Mutating a nanobody against a nuclear transport factor 2 family protein

Target, a nuclear transport factor 2 family protein from Actinomycetes (possibly one domain of it): MTAVATEADARVQESVRRFVAYCETGATEGLFAPDVFADITLPHWRIHVQGAEALISAKNGMHPPGGRTRVEKVLAGPTGYTLKVEERWEDGGQQWYCREAFLVDLDDEGRVTELSVYCTGDWDEALVARHGEAVSLLRP

Starting binder, a 115-residue nanobody: QVQLQESGGGLVQAGGSLRLSCAASGSISDVIKVTWYRQAPGKQREWVATMMIHGHLTYASSVEGRFTLSRDNAKNTVYLQMNSLKPEDTAVYYCNLYLIPGTYWGQGTQVTVSS

Co-folded model of the target and the binder:
Amino acid sequence: MTAVATEADARVQESVRRFVAYCETGATEGLFAPDVFADITLPHWRIHVQGAEALISAKNGMHPPGGRTRVEKVLAGPTGYTLKVEERWEDGGQQWYCREAFLVDLDDEGRVTELSVYCTGDWDEALVARHGEAVSLLRP
Amino acid sequence: QVQLQESGGGLVQAGGSLRLSCAASGSISDVIKVTWYRQAPGKQREWVATMMIHGHLTYASSVEGRFTLSRDNAKNTVYLQMNSLKPEDTAVYYCNLYLIPGTYWGQGTQVTVSS
């Protein structure tokens, strides 16, 4: 099926583009509503973040910008989307890896107002290698 | 405004032990992440170990089994216990504390391991 973009799809696609650009470069223009709320689930713990300034600080502190973000899937809905990604970045002589799912609600202006995050945790090079030795993925 | 002071470095013979401290000027009970890095002269900064909120710990493979992170919230201090030290552990060690919204660095403490 060939999907034709709608205005709702265009709003979602623009938000996805901005989200990915943020992860890769730190650019935040037009991405978050000032009062955005985030519910972030990590391995073994969960945190809440209120407000765009705090959320940007939290994300930058967890995953510095400058890496690569590969979009695995986008599922659009009437009020937002789900975005699945892989992130890869360099820090402290390690090439780091994680996978994340973001559940995103948008306002009428296409800014993120609610965000749920599920993250695998950050894998260092040794963990990535050990996983590759122990597990063969059927779909890489 | 959180200030960090690292201490506990020094000269030690190979096989020896040191405990590094990272003392904060304020409460660390809300710390999201504590990371230790090290940097030897002429080398890039190297990740050593991370403690996530509620105590989940990860270590670089080069130090796993020899180094142990811990914290004492009453003293607002994070520790890096370093056992079975090797000459390649010689570096300036830095702690990094992340509290939403800020991140804070210490000044570094020198560890020198002689053969």
């Amino acid at each position: 099926m060939t999907a034709v973009a709608t205005e709702a799809d265009a709003r979602v696609q623009e938000s996805v583009r901005r989200f990915v650009a943020y992860c890769e470069t730190g650019a935040t223009e037009g991405l978050f509503a000032p009062d955005v709320f985030a519910d972030i689930t990590l391995p073994h713990w969960r945190i809440h973040v209120q407000g765009a300034e705090a959320l940007i600080s939290a994300k930058n502190g967890m995953h510095p910008p400058g890496g690569r973000t590969r979009v695995e899937k986008v599922l659009a809905g009437p009020t937002g989307y789900t975005l699945k990604v892989e992130e890869r970045w360099e820090d402290g002589g390690q090439q780091w890896y994680c996978r994340e799912a973001f559940l995103v609600d948008l306002d009428d202006e296409g800014r993120v107002t609610e965000l749920s995050v599920y993250c695998t945790g950050d894998w260092d090079e040794a963990l990535v290698a050990r996983h590759g030795e122990a597990v063969s993925l059927l779909r890489p | 405004q959180v200030q960090l002071q690292e201490s506990g470095g020094g000269l030690v013979q190979a096989g020896g032990s040191l405990r590094l401290s990272c003392a904060a000027s304020g409460s660390i009970s809300d710390v999201i992440k504590v990371t230790w890095y090290r940097q030897a002269p002429g080398k890039q900064r190297e990740w050593v170990a991370t403690m996530m909120i509620h105590g989940h710990l990860t270590y670089a493979s080069s130090v796993e089994g020899r180094f142990t992170l811990s914290r004492d919230n009453a003293k607002n201090t994070v520790y890096l216990q370093m056992n079975s030290l090797k000459p390649e552990d010689t570096a300036v060690y830095y702690c990094n504390l992340y509290l939403i919204p800020g991140t804070y660095w210490g000044q570094g403490t020198q560890v020198t391991v002689s053969s």

Numbering runs sequentially along each chain and follows no antibody scheme. All structures and mutational effects were inferred by computation, not measured.

The site included the target's strand residues W45 and I47, a helical stretch containing S57, A58 and G61, and a patch formed by D91, G92, Q94, W96 and D124. The binder's CDR2 lay against W45, its CDR1 reached I47 and G61, and its CDR3 met the helix. Binder framework residues Y37, R45 and W47 engaged the remaining patch. Each variant was compared with its parent, the best design up to that point.

1. Y59→N changed a CDR2 residue that only grazed target D124. The mutation was predicted to be neutral, and the parent was kept. Asparagine made equally marginal contact, suggesting that the aromatic ring had contributed little.

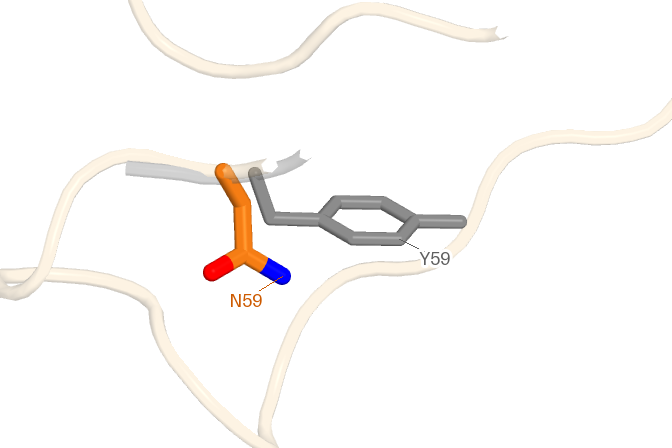
Binder Y59→N, with the old side chain gray and the new one orange; target residues, blue in these close-ups, are too distant to be drawn here. The close-ups each come from a single predicted structure, whose polar contacts are dashed; the text follows the consensus of the predictions, so the two can differ.

2. K33→V in CDR1 was paired with P101→E in CDR3. The lysine had hydrogen-bonded to the backbone of target G61, and the proline's backbone to target S57. The calculation strongly disfavored the pair, which was dropped. No reliable binding arrangement emerged. Valine cannot supply lysine's side-chain hydrogen bond, but either mutation could have caused the loss.

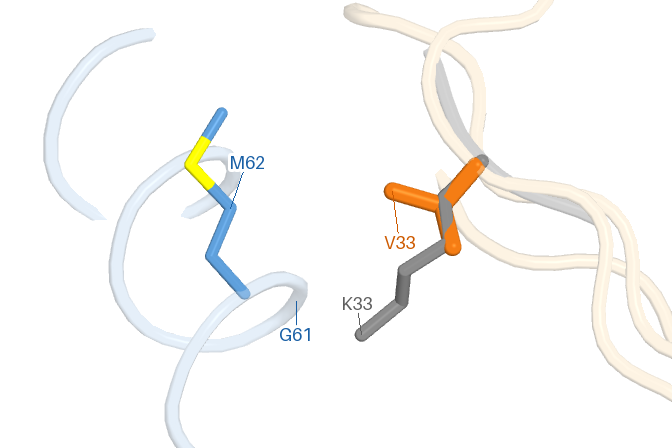
Binder K33→V near target G61 and M62, with the variant laid onto the parent's pose.

3. Y98→V replaced a CDR3 tyrosine that lay against target S57, A58 and G61 and hydrogen-bonded to the backbone of the first two. The variant came out far ahead in the prediction and became the parent. Valine touched only G61, while binder I32 gained contact with target M62. Binder M52 lost its contact with target W45, and P101 its bond to target S57. A smaller side chain may have let the binder settle better against the helix, outweighing the lost hydrogen bonds.

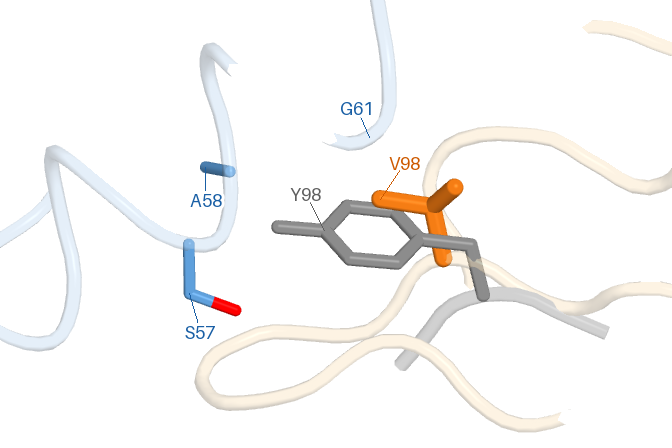
Binder Y98→V beside target S57, A58 and G61.

4. V98→Y and I100→Y placed two tyrosines in CDR3, where valine had touched target G61 and isoleucine target V49. This was a large predicted loss, so the parent stayed. The complex could not be modelled with confidence. Restoring Y98 undid the previous gain, leaving the separate effect of Y100 unknown.

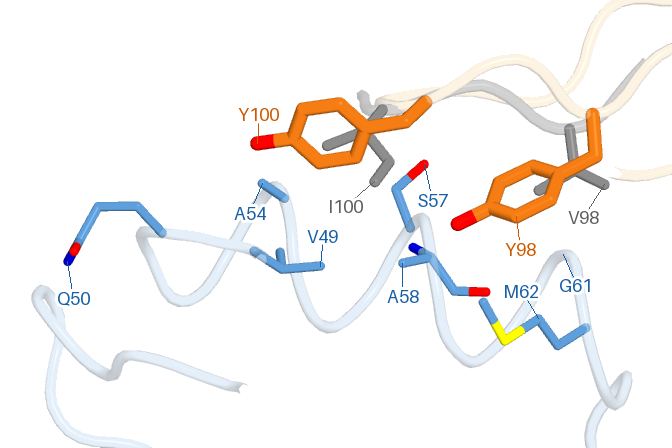
Binder V98→Y and I100→Y near target V49, A54, S57, A58 and G61.

5. I32→H altered a CDR1 residue nestled against target I47 and M62. The variant ranked far lower and was discarded. Its placement on the target was uncertain, perhaps because a flat, polar imidazole ring suited these two hydrophobic neighbors poorly.

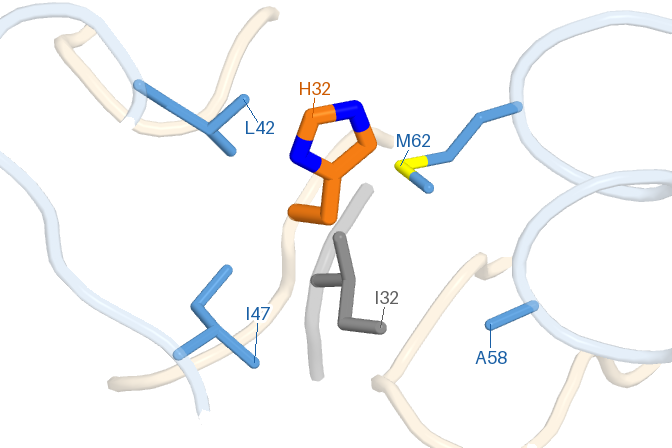
Binder I32→H among target L42, I47, A58 and M62.

6. Y59→W enlarged the CDR2 side chain that skimmed target D124. The prediction hardly moved, and the tyrosine was retained. Tryptophan also made only glancing contact. With both smaller and larger replacements tolerated, this position appeared peripheral.

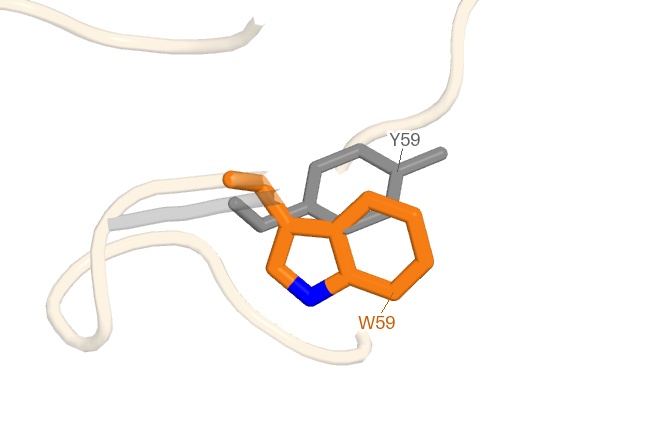
Binder Y59→W, with no target residue near enough to be drawn.

7. I53→L shifted the branch point of a CDR2 side chain resting on target W45. The calculation showed no preference, and the parent was unchanged. Leucine kept W45 and also reached target I47, but either aliphatic shape seemed adequate for this hydrophobic surface.

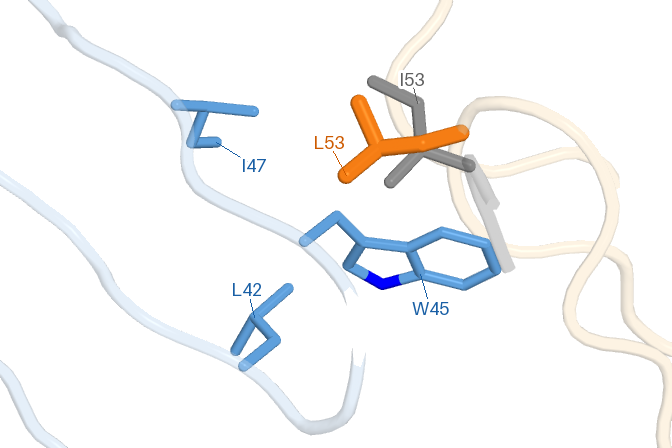
Binder I53→L beside target L42, W45 and I47.

8. K33→W replaced the CDR1 lysine, which in this parent hydrogen-bonded to the backbone of both target G61 and M62. It was predicted to be severely deleterious and was rejected. No dependable pose was found. Lysine's flexible chain can bring an amino group to backbone carbonyls, a job that a bulky, rigid indole probably could not take over.

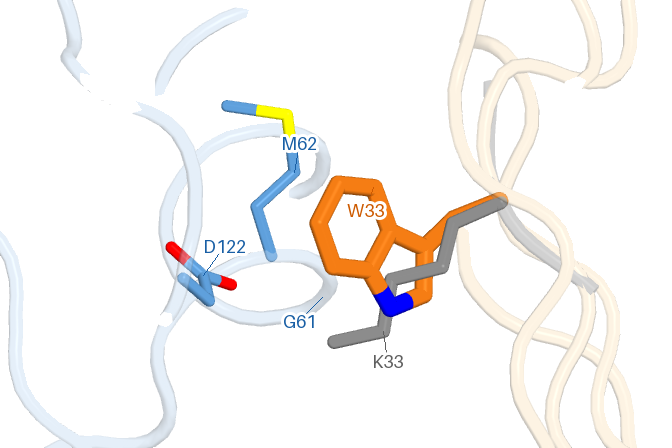
Binder K33→W near target G61, M62 and D122, with the variant laid onto the parent's pose.

9. I100→T and P101→H changed adjacent CDR3 residues that contacted target V49 and A54, respectively. The variant ranked level with the parent and was not adopted. T100 only brushed target I47, H48, V49 and A54, and H101 only A54. Binder V98 gained target A58, and T103 took over from G102 in hydrogen-bonding to target S57. The loop apparently offset looser packing with new contacts nearby.

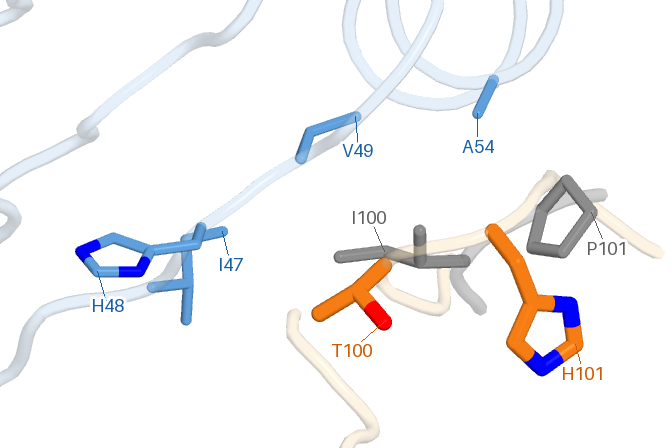
Binder I100→T and P101→H near target I47, H48, V49 and A54.

10. I32→F in CDR1 and I100→W in CDR3 exchanged two isoleucines for aromatics. The first had touched target I47 and M62, the second target V49. The pair fell far behind in the prediction and went no further. Without a trustworthy pose, crowding was only a plausible explanation, and it could have arisen at either position.

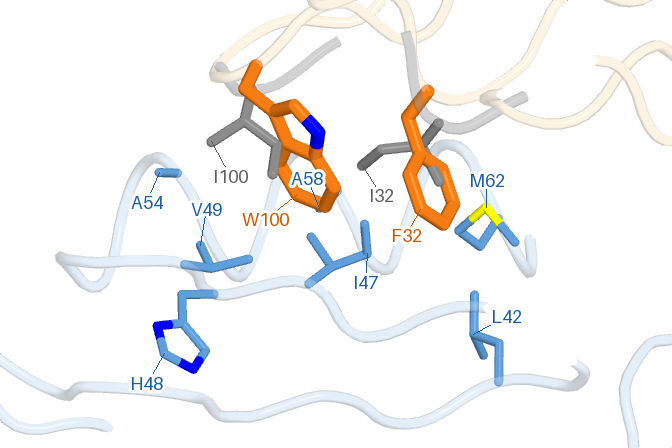
Binder I32→F and I100→W near target I47, V49, A58 and M62.

11. G102→F added a side chain to a CDR3 glycine whose backbone hydrogen-bonded to target S57. A large predicted loss followed, and the glycine stayed. Phenylalanine scarcely touched S57, and the bond was gone. The bulky hydrophobic ring may have disturbed the loop without providing any substitute contact.

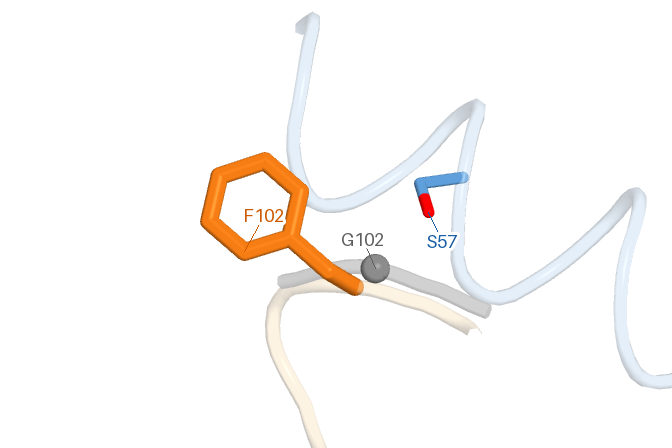
Binder G102→F beside target S57.

12. T58→S removed a methyl group from a CDR2 residue that had no consistent contact with the target. The calculation favored this variant, making it the new parent. Serine hydrogen-bonded to target D124, and binder H54 gained target P43, although binder Y37 lost its contact with target G92 and binder W47 with D124. Without the methyl, the hydroxyl may have been freer to face the carboxylate.

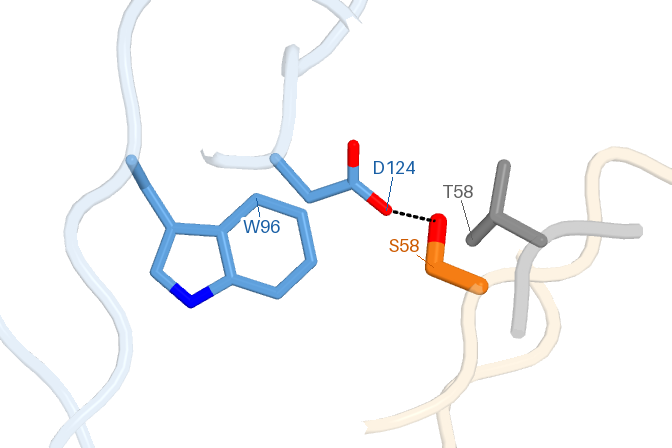
Binder T58→S near target W96 and D124.

13. I32→L swapped isomers at the CDR1 position touching target I47 and M62. It produced neither a predicted gain nor a loss, so the parent was kept. Leucine preserved both contacts, and binder K33 and M52 now packed against M62. Meanwhile, binder H54 lost target P43, and G102 its bond to target S57. These shifts may have canceled out.

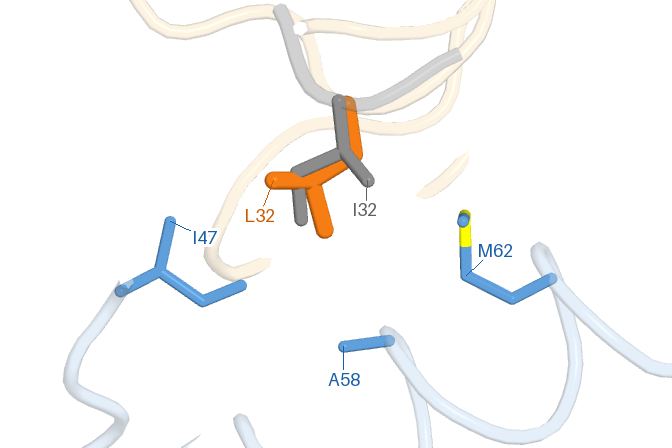
Binder I32→L among target I47, A58 and M62.

14. G102→E put an acidic side chain on the CDR3 residue whose backbone bonded to target S57. The variant was predicted to be neutral and was not carried forward. Glutamate hardly contacted S57, but the backbones of binder P101 and T103 both hydrogen-bonded to it. Glycine was thus not essential, and this compensation may explain why glutamate fared better than phenylalanine.

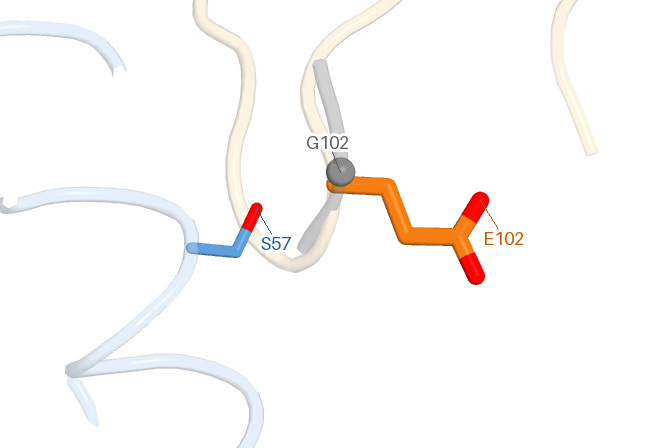
Binder G102→E beside target S57.

15. K33→W was made in the parent carrying S58, where the lysine still bonded to the backbone of target G61 and M62. The variant ranked far lower and was set aside. As before, no convincing pose emerged, reinforcing the inference that these bonds helped anchor CDR1.

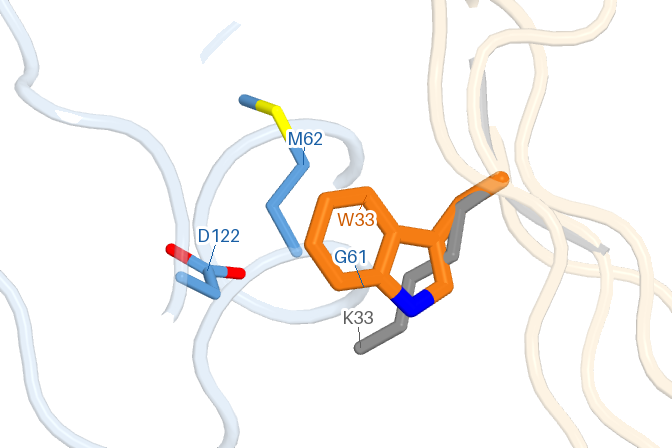
Binder K33→W near target G61, M62 and D122, laid onto the pose of its parent.

16. T50→Y and I53→M were combined in CDR2, where threonine had grazed target W96 and isoleucine had rested on target W45. The pair came out behind in the prediction, and the parent stood. Y50 packed against W96 and hydrogen-bonded to the backbone of target D122, while M53 touched target W45 and I47. Binder Y37 regained target G92, and H54 lost target P43. These mostly added contacts did not explain the loss, and neither mutation could be singled out.

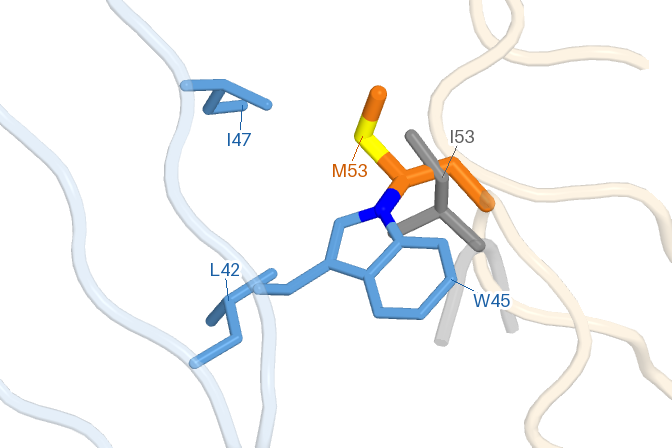
Binder I53→M beside target L42, W45 and I47.

17. I32→V shortened the CDR1 residue against target I47 and M62, while S58→E replaced the CDR2 serine bonded to target D124. The combination was strongly disfavored by the calculation and was not kept. Valine retained both neighbors, but glutamate lost the bond and merely skirted target W96 and D122. Binder Y37 and W47 regained target G92 and D124, respectively, while K33 lost its bond to target G61 and H54 its contact with target P43. Repulsion between glutamate and the target's aspartates was a plausible cause, though the smaller valine may have contributed.

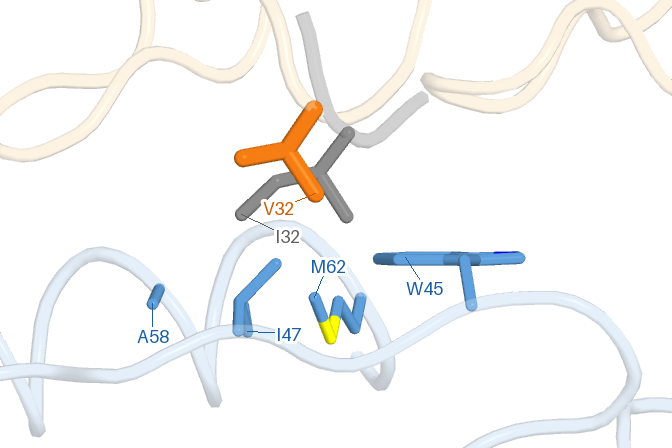
Binder I32→V near target W45, I47, A58 and M62.

18. I32→L in CDR1 was paired with H54→Y in CDR2. The isoleucine had contacted target I47 and M62, and the histidine target P43 and W45. This variant ranked higher, and both mutations were kept. Y54 lay against target L42, P43, W45 and G121 and hydrogen-bonded to the backbone of D122. L32 added target A58, while binder K33 gained packing with target M62 and binder M52 with D122. Since I32→L alone had been neutral in the same parent, tyrosine probably supplied the gain, its longer side chain covering more hydrophobic surface and reaching a backbone partner.

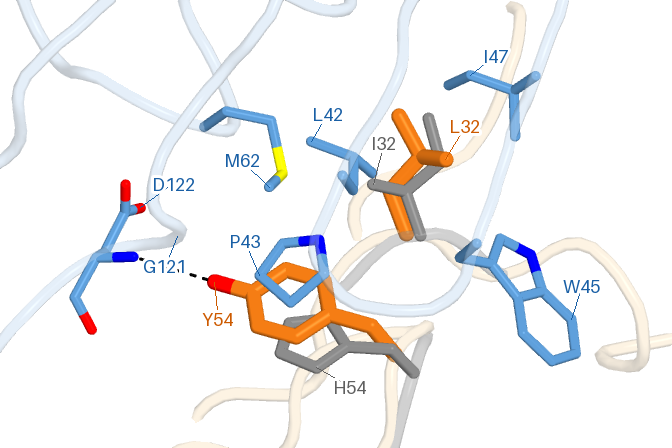
Binder H54→Y and I32→L among target L42, P43, W45, I47, M62, G121 and D122.

The best design overall carried I32→L, H54→Y, T58→S and Y98→V. It came out far ahead of the start in the prediction, with a confidently modelled interface.

Final binder: QVQLQESGGGLVQAGGSLRLSCAASGSISDVLKVTWYRQAPGKQREWVATMMIYGHLSYASSVEGRFTLSRDNAKNTVYLQMNSLKPEDTAVYYCNLVLIPGTYWGQGTQVTVSS

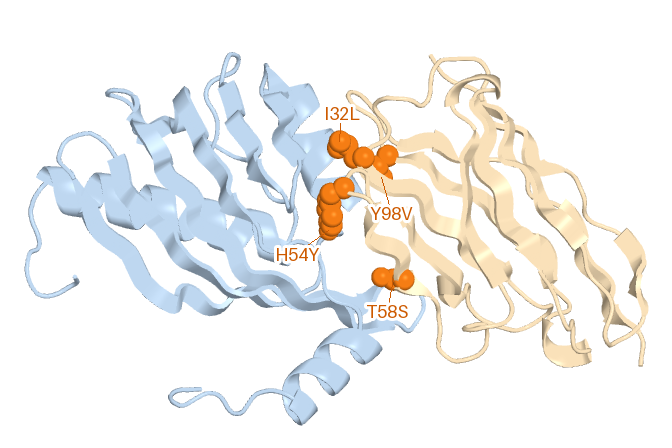
The final complex, with the target pale blue, the binder pale orange and the side chains that differ from the start as orange spheres.

Along the target's helix, the predictions favored a compact valine at binder position 98 against G61, and lysine at 33 to bond with the backbone of G61 and M62. Binder position 32 was best served by isoleucine or leucine against target I47 and M62. Around target W45, the calculation accepted isoleucine or leucine at binder 53 and favored tyrosine at 54, which also reached the backbone of target D122. At binder 58 it preferred serine, a small hydrogen-bond donor for target D124. Framework Y37 and W47 held the target's D91–W96 patch in the final model but were never varied. Binder position 59 was permissive, and 100 and 101 tolerated a pair of polar replacements.

The predictions argued against histidine at binder 32, tryptophan at 33, tyrosine at 98 and phenylalanine at 102. Aromatics at 100, tyrosine at 50 and glutamate at 58 were suspect, but appeared only in losing pairs. Overall, the calculation favored side chains sized to their part of the target, and additional contacts alone did not ensure a predicted gain.